The target is a gamma-interferon-inducible lysosomal thiol reductase-like protein from Palaemonidae.

Target sequence: MEFCVLTSLCLAAQVQSYTSSSNKNKLITMKLYLLMLVAASSVQAFKLKEDKVKVLLYDDPDCHWCQLFMTEQLQPTFKEIGDIMEVEVNTYGFTQEPYEAGEFINNRIMECAQLYTSDTGVFLDFAACFMPDPHDGSGCASKFGIDWNTISTCAEGDEGINLLHEAGVREDAQEPVVWFYPWIAINGVGPNTEAQDNLKAEVCKAYTGTPPPACST

Starting minibinder sequence: MIIPIILKEDELFVKIYKDGNYLPIKAEPLTPEEVEKAKALLEKGIATGNAVKTGRKYVVRNASEEYLKELEAIILEVSGEKVDLSKL

A model of the two together, with the target as the first chain:
Amino acid sequence: MEFCVLTSLCLAAQVQSYTSSSNKNKLITMKLYLLMLVAASSVQAFKLKEDKVKVLLYDDPDCHWCQLFMTEQLQPTFKEIGDIMEVEVNTYGFTQEPYEAGEFINNRIMECAQLYTSDTGVFLDFAACFMPDPHDGSGCASKFGIDWNTISTCAEGDEGINLLHEAGVREDAQEPVVWFYPWIAINGVGPNTEAQDNLKAEVCKAYTGTPPPACST
Amino acid sequence: MIIPIILKEDELFVKIYKDGNYLPIKAEPLTPEEVEKAKALLEKGIATGNAVKTGRKYVVRNASEEYLKELEAIILEVSGEKVDLSKL
């Protein structure tokens, strides 16, 4: 931002004149004005796109507090201010498989649903429906227009097993160690335990752009 | 039954699967003696096939009733909380 603004002014100041003509001063002035207008517009757009608050969640669909965080904090907050949020949910997983066939199926469903649902809002709507008992994957997918056959095929096969392993690798690489759920990082800084009960406030506090109106309520 | 356990220096966390959360064995750091007891039990679990290690986690899995009672005893000794791991 400061760099882009400075570059625009430097560009305008460093424009070299071509050789002689009586109308060249007017053309050069108009080109400089146009360059300044384009540069100002580019800086504005670039800043708006880069100001999202990154929210990283480590959770487990069978964890009661994780179910409450999804239904009372993350999904409702995203509905209000999702335009300033970038959300990643990382399920509970393992770097080596200690589980048998059918174990951790709900964790595989969470990772598969996130992979195959490109709209974050739709994924979080599914998650808030799915994570509470009875973990009705097909019903929740139908409710939000998600292809349950794609998700269930992923979760029951090697893809779901690999996603669960990769979730475990990511969790094990997290510093400080993830030792409770829900474990939340805001812009790469965690654990943020205040966010467990006040996610909207923590996102709004971290946002560096113009806060949306929902941040004042 | 799967019971993940994290040892973070002098803090020991047990994930009670029924509740879905890690339960800290103790609110305060473990004494060096308590850490050594916990480590010895976890290493015994690996050596006897009652646990596996996966990344930072010790995973008590398909454990004998005898091993589970030892784990319950350590939890009671260091935390004061009585748990029945066979019913989780």

All structures and binding effects described here were computed, not measured.

## Variant 1

The starting design served as the first template, the best design so far. Its Ile6 was changed to Val and Gly55 to Ser. Ile6 had grazed target Val177 and Val178, while the Gly55 backbone hydrogen-bonded to target Thr95.

The variant ranked lower and could not be placed reliably on the target. The loop may need glycine's flexibility, but neither mutation was tested alone.

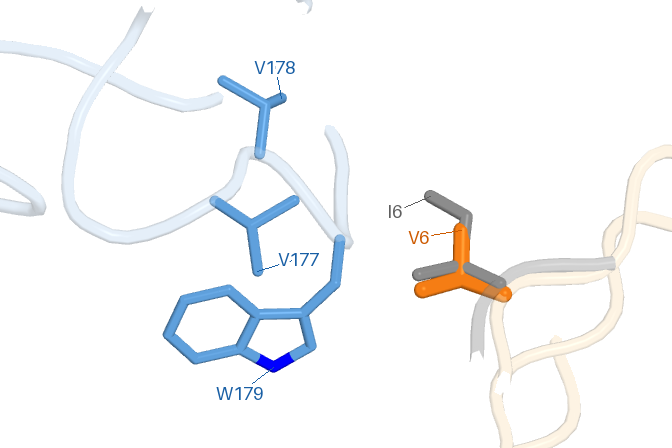
Ile6 to Val near target Val177, Val178 and Trp179, overlaid on the template's pose, with the old side chain gray, the new one orange and target residues blue. Each close-up shows one of several predicted models, with close polar atoms joined by dashes; a bond that most other predictions lack is treated as absent in the text.

## Variant 2

Binder Thr54 to Val altered a strand residue that lay against target Phe94 and hydrogen-bonded to Thr95 and the backbone of Thr95 and Gln96.

The modelled interface deteriorated, and the pose became uncertain. Valine has threonine's shape without its hydroxyl, so this target loop probably needs a polar partner.

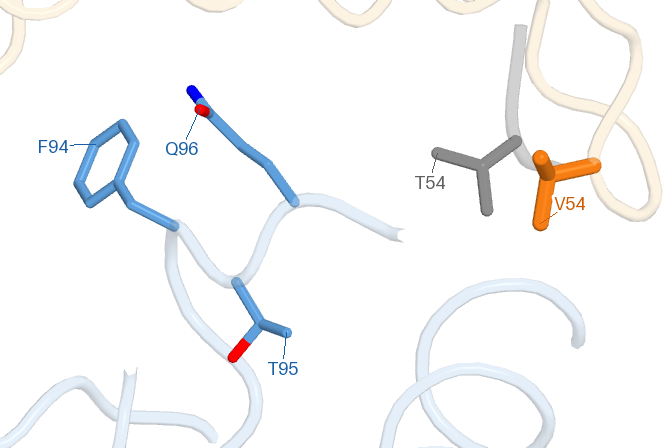
Thr54 to Val beside target Phe94, Thr95 and Gln96.

## Variant 3

Binder Phe13, whose ring rested on target Trp179, was mutated to Val.

This was predicted to weaken binding greatly, and no dependable pose emerged. Valine is probably too short to cover the tryptophan's broad face.

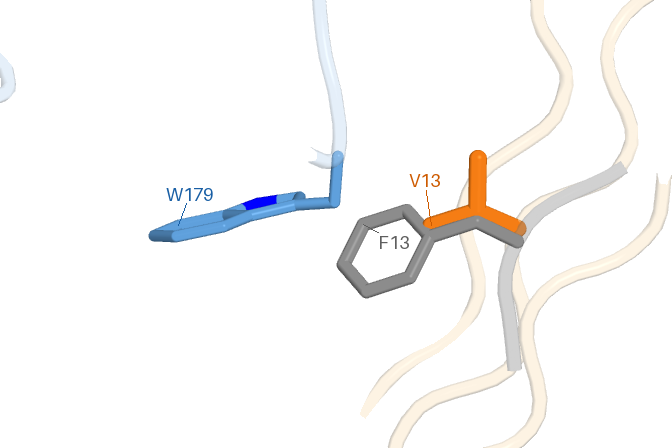
Phe13 to Val, overlaid on the template's pose, beside target Trp179.

## Variant 4

Next came Lys57 to Arg in the binder. The lysine had touched target Phe94, hydrogen-bonded to the Gly93 backbone and formed salt bridges with Glu171 and Asp172.

The variant ranked far higher and became the template. Arginine kept the Gly93 bond and Asp172 bridge and added a bond to the target's Gly168 backbone, giving up Phe94 and Glu171. Binder Lys26 also settled against target Trp179. The guanidinium group probably suits this site because it can donate hydrogen bonds in several directions.

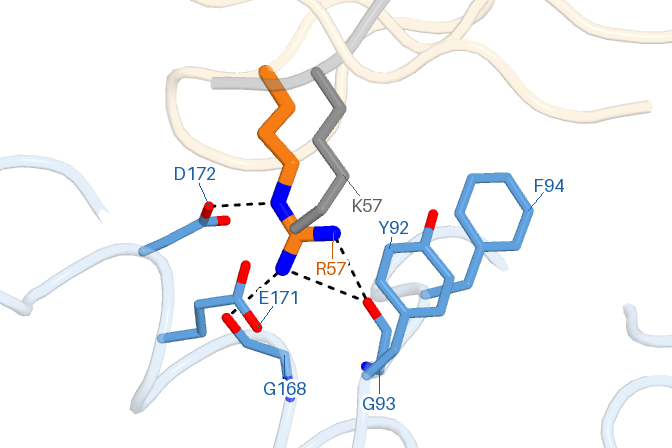
Lys57 to Arg among target Gly93, Phe94, Gly168, Glu171 and Asp172.

## Variant 5

Two mutations shared one binder strand, Tyr22 to Trp and Lys26 to Phe. Tyr22 had hydrogen-bonded to target Asp60 and contacted Cys63 and Tyr181, while Lys26 lay on Trp179.

The modelled interface deteriorated sharply, leaving no trustworthy pose. Tryptophan may be too bulky there, though the phenylalanine could equally be responsible.

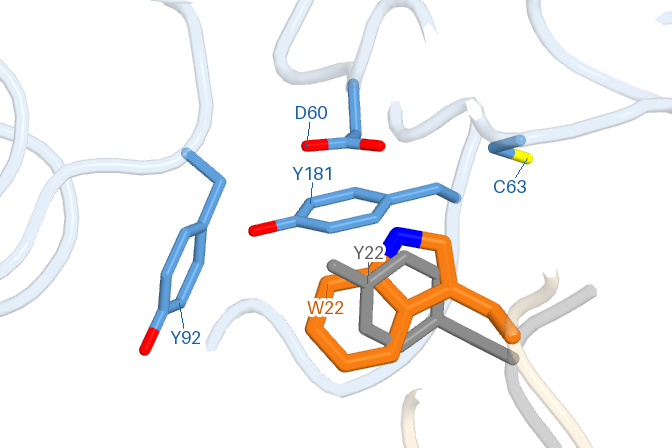
Tyr22 to Trp near target Asp60, Cys63, Tyr92 and Tyr181.

## Variant 6

The binder received Tyr17 to Phe and Arg61 to Lys. Tyr17 had leaned on target Asp62 and hydrogen-bonded to its backbone. Arg61 touched target Phe94 and paired with Glu103.

The variant ranked far lower. Phe17 still touched Asp62 without the hydrogen bond, Lys61 kept only the salt bridge, and binder Lys15 lost contact with target Tyr181. These small losses may have added up, but their shares are unknown.

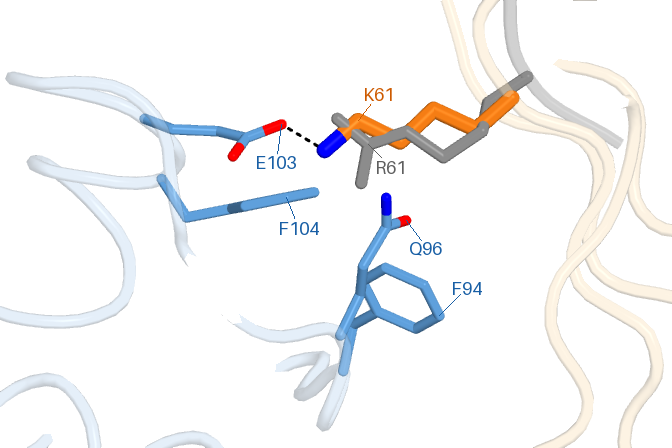
Arg61 to Lys near target Phe94, Gln96, Glu103 and Phe104.

## Variant 7

Binder Tyr17, still against target Asp62, was this time mutated alone, to Val.

Predicted binding weakened markedly. Val17 made no lasting target contact, and binder Lys15 again left target Tyr181. Tyrosine probably both reaches the target and supports its neighbor.

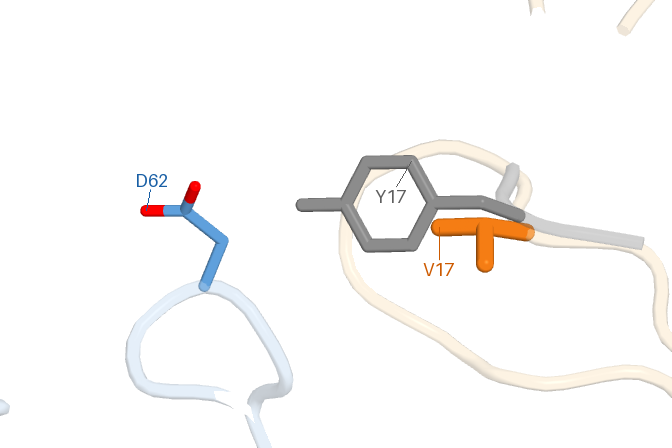
Tyr17 to Val opposite target Asp62.

## Variant 8

Lys8 to Glu was combined with the reversion Arg57 to Lys. Binder Lys8 had paired with target Glu175, and Arg57 engaged Gly93, Gly168 and Asp172.

The design ranked far lower, with its placement unresolved. The reversion undid an earlier gain, and Glu8 would be expected to repel Glu175, so both may have contributed.

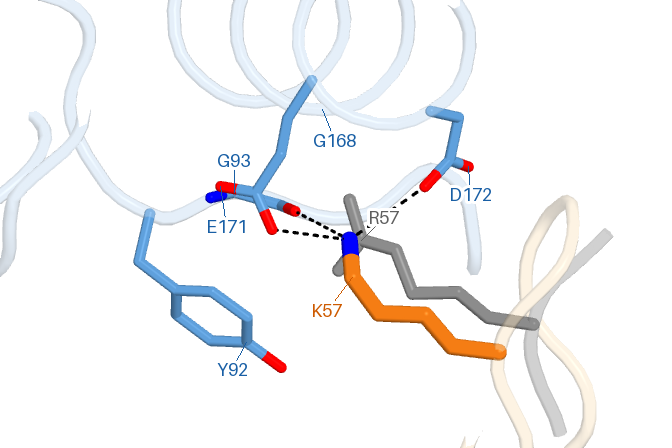
Arg57 to Lys near target Gly93, Gly168, Glu171 and Asp172.

## Variant 9

This binder carried Tyr22 to His and Thr54 to Asp. Tyr22 had contacted target Asp60, Cys63 and Tyr181, while Thr54 touched Phe94 and hydrogen-bonded to Thr95.

The modelled interface improved, and both mutations entered the template. His22 lay against target Phe180 and Tyr181, bonding to the latter's backbone. Asp54 kept threonine's contacts and bonded to the target backbone from Thr95 through Glu97, despite Glu97's like charge. Binder Lys15 gained a hydrogen bond to Tyr181, while Tyr17 lost its bond to Asp62. A carboxylate plausibly suits the loop's backbone amides, but the credit cannot be divided.

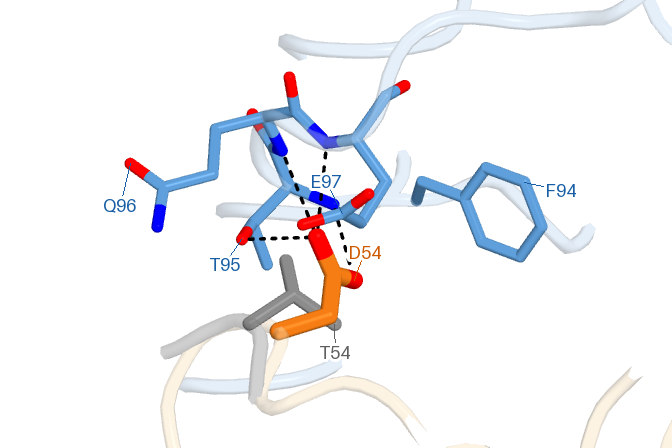
Thr54 to Asp beside target Phe94, Thr95, Gln96 and Glu97.

## Variant 10

Gly20 to Gln added a side chain to a binder loop that skimmed target Asp62, Cys63 and His64.

The result ranked far lower. Gln20 only brushed target His64 and Asp133. Salt bridges shifted elsewhere: binder Lys8 lost Glu175, and Lys15 traded Glu171 for Asp60. Glycine may allow a turn or close approach that glutamine cannot.

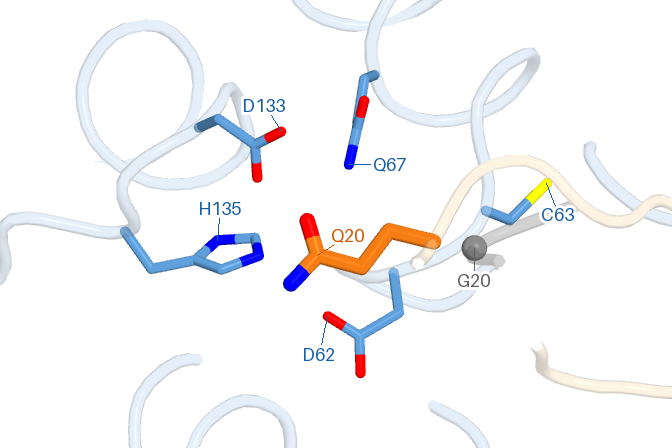
Gly20 to Gln near target Asp62, Cys63, His64's neighbor Gln67, Asp133 and His135.

## Variant 11

Adjacent binder residues changed together, Arg56 to Glu and Arg57 to Leu. Both had formed salt bridges with target Asp172 and hydrogen bonds to the target backbone, and Arg56 also paired with Glu175.

Binding was predicted to weaken severely, and no credible pose remained. Removing two positive charges and adding a negative one probably clashed with this acidic patch.

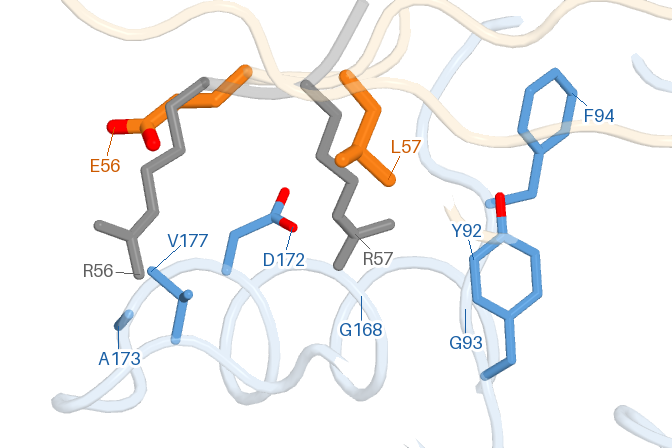
Arg56 to Glu and Arg57 to Leu near target Gly93, Gly168, Asp172 and Val177.

## Variant 12

Pro4 to Asp accompanied Lys15 to Met. Binder Pro4 had rested on target Tyr92. Lys15 lay along Trp179 and Tyr181, hydrogen-bonding to the latter and pairing with Glu171.

The variant ranked higher and became the template. Asp4 added a hydrogen bond to Tyr92, and Met15 nestled against Trp179, Phe180 and Tyr181. Binder Tyr17 gained target Tyr92 and His22 gained Asp60 and Cys63, although Arg57 lost its Asp172 bridge. Methionine's flexible, nonpolar chain probably suits the aromatic cluster, but either mutation could explain the gain.

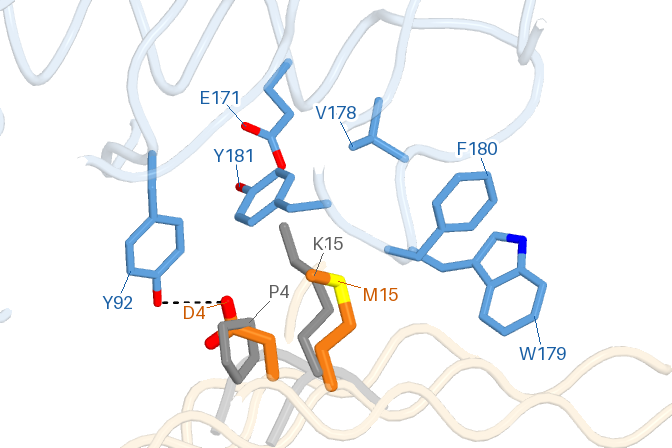
Pro4 to Asp and Lys15 to Met near target Tyr92, Glu171, Trp179, Phe180 and Tyr181.

## Variant 13

Ile74 to Leu altered a binder helix residue with no persistent target contact.

The ranking was essentially unchanged, and the template stayed. Leucine likewise remained clear of the target.

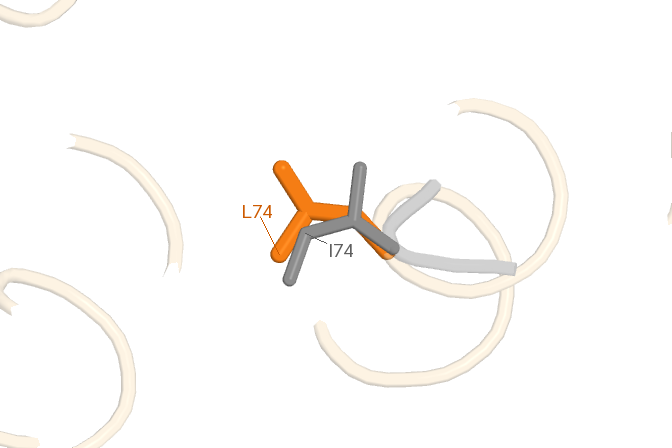
Ile74 to Leu, with no target residue close enough to draw.

## Variant 14

The binder took Asp54 to Ala and Arg56 to Lys. Asp54 had touched target Phe94 and hydrogen-bonded to Thr95 and Gln96. Arg56 paired with Asp172 and Glu175 and bonded to the backbone of Asp172 and Gln174.

The modelled interface deteriorated. Ala54 merely touched Thr95, and Lys56 lost the Asp172 bridge and Gln174 bond. Binder Arg57 shifted from target Gly93 to Glu171 and Val178. The loss of polar contacts at 54 echoes variant 2, though lysine may share the blame.

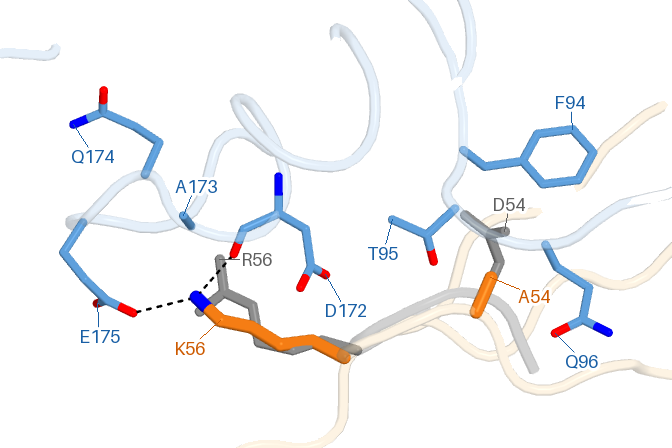
Asp54 to Ala and Arg56 to Lys near target Phe94, Thr95, Gln96, Asp172, Gln174 and Glu175.

## Variant 15

Glu81, a binder loop residue without steady target contacts, was mutated to Val.

Predicted binding stayed about level, and the mutation was not kept. Valine found no partner on the target either.

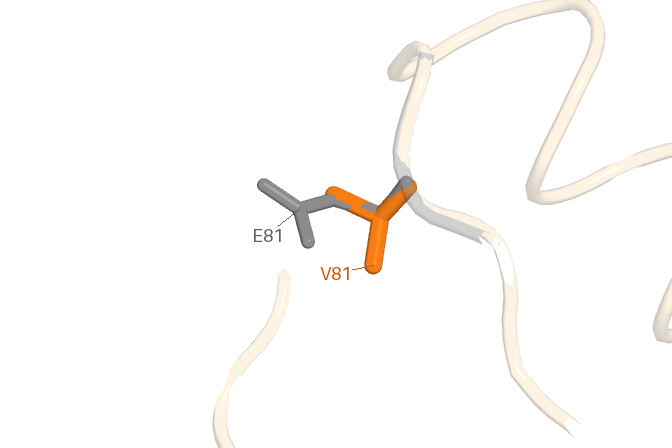
Glu81 to Val, with no target residue within drawing range.

## Variant 16

Pro29 to Asn and Asp84 to Asn changed two binder loop residues, neither regularly touching the target.

The variant ranked about even with the template, which was retained. Neither asparagine engaged the target.

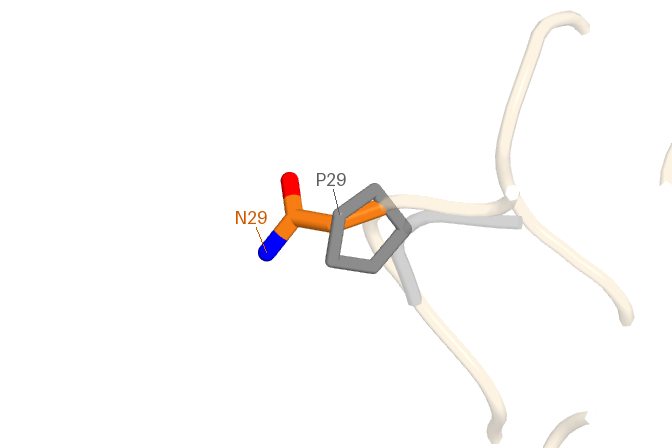
Pro29 to Asn, with no target residue near enough to show.

## Variant 17

Binder Asn62, in a loop and lacking a stable target contact, was mutated to Lys.

The ranking hardly moved, so the template stood. Lys62 formed a salt bridge with target Glu100, but such a peripheral pair, probably exposed to water, may add little.

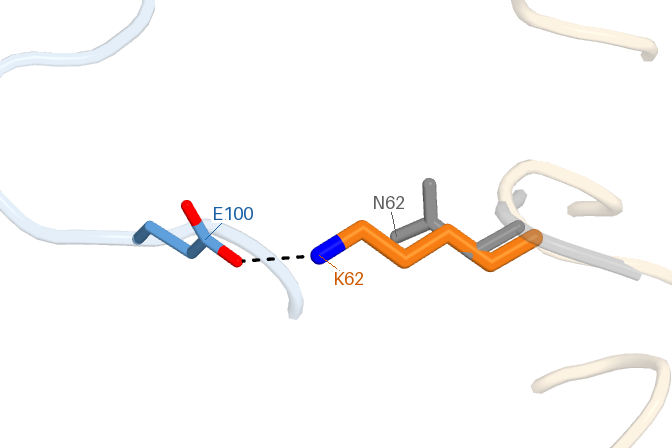
Asn62 to Lys beside target Glu100.

## What the predictions favor

The best design was variant 12, carrying Pro4 to Asp, Lys15 to Met, Tyr22 to His, Thr54 to Asp and Lys57 to Arg. It ranked far above the start, with a confidently modelled interface.

Final sequence: MIIDIILKEDELFVMIYKDGNHLPIKAEPLTPEEVEKAKALLEKGIATGNAVKDGRRYVVRNASEEYLKELEAIILEVSGEKVDLSKL

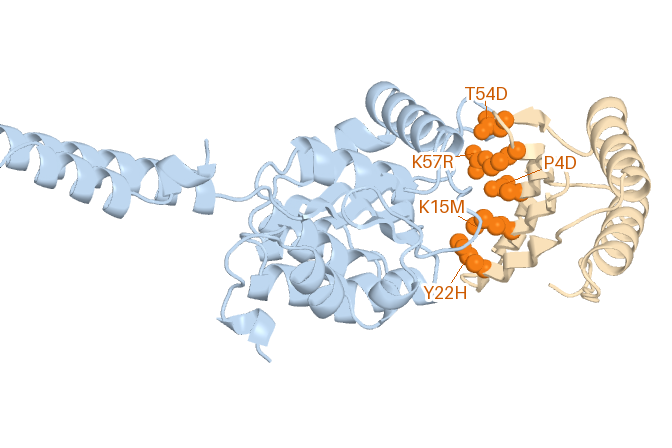
The final complex, with the target pale blue, the binder pale orange and side chains that differ from the start as orange spheres.

Against the target's aromatic residues Tyr92, Trp179, Phe180 and Tyr181, the predictions favor rings at binder positions 13 and 17, specifically Phe and Tyr. They also favor Met15, a compact polar ring in His22 and a hydrogen-bond acceptor in Asp4, though each arrived alongside another mutation.

The target's Phe94 to Gln96 loop appears to want a small polar side chain at binder position 54, Asp in the best design. Its acidic residues favor positive partners: Arg56 for Asp172 and Glu175, Lys8 for Glu175 and Arg61 for Glu103. Arg57 gave the clearest single gain, although it finally held only the target's Gly93 backbone.

The predictions argue against shrinking binder residues 13 or 17, making 54 nonpolar or replacing Gly20. On evidence from paired mutations only, they also discourage replacing Gly55, enlarging residue 22 and placing acids at 8 or 56.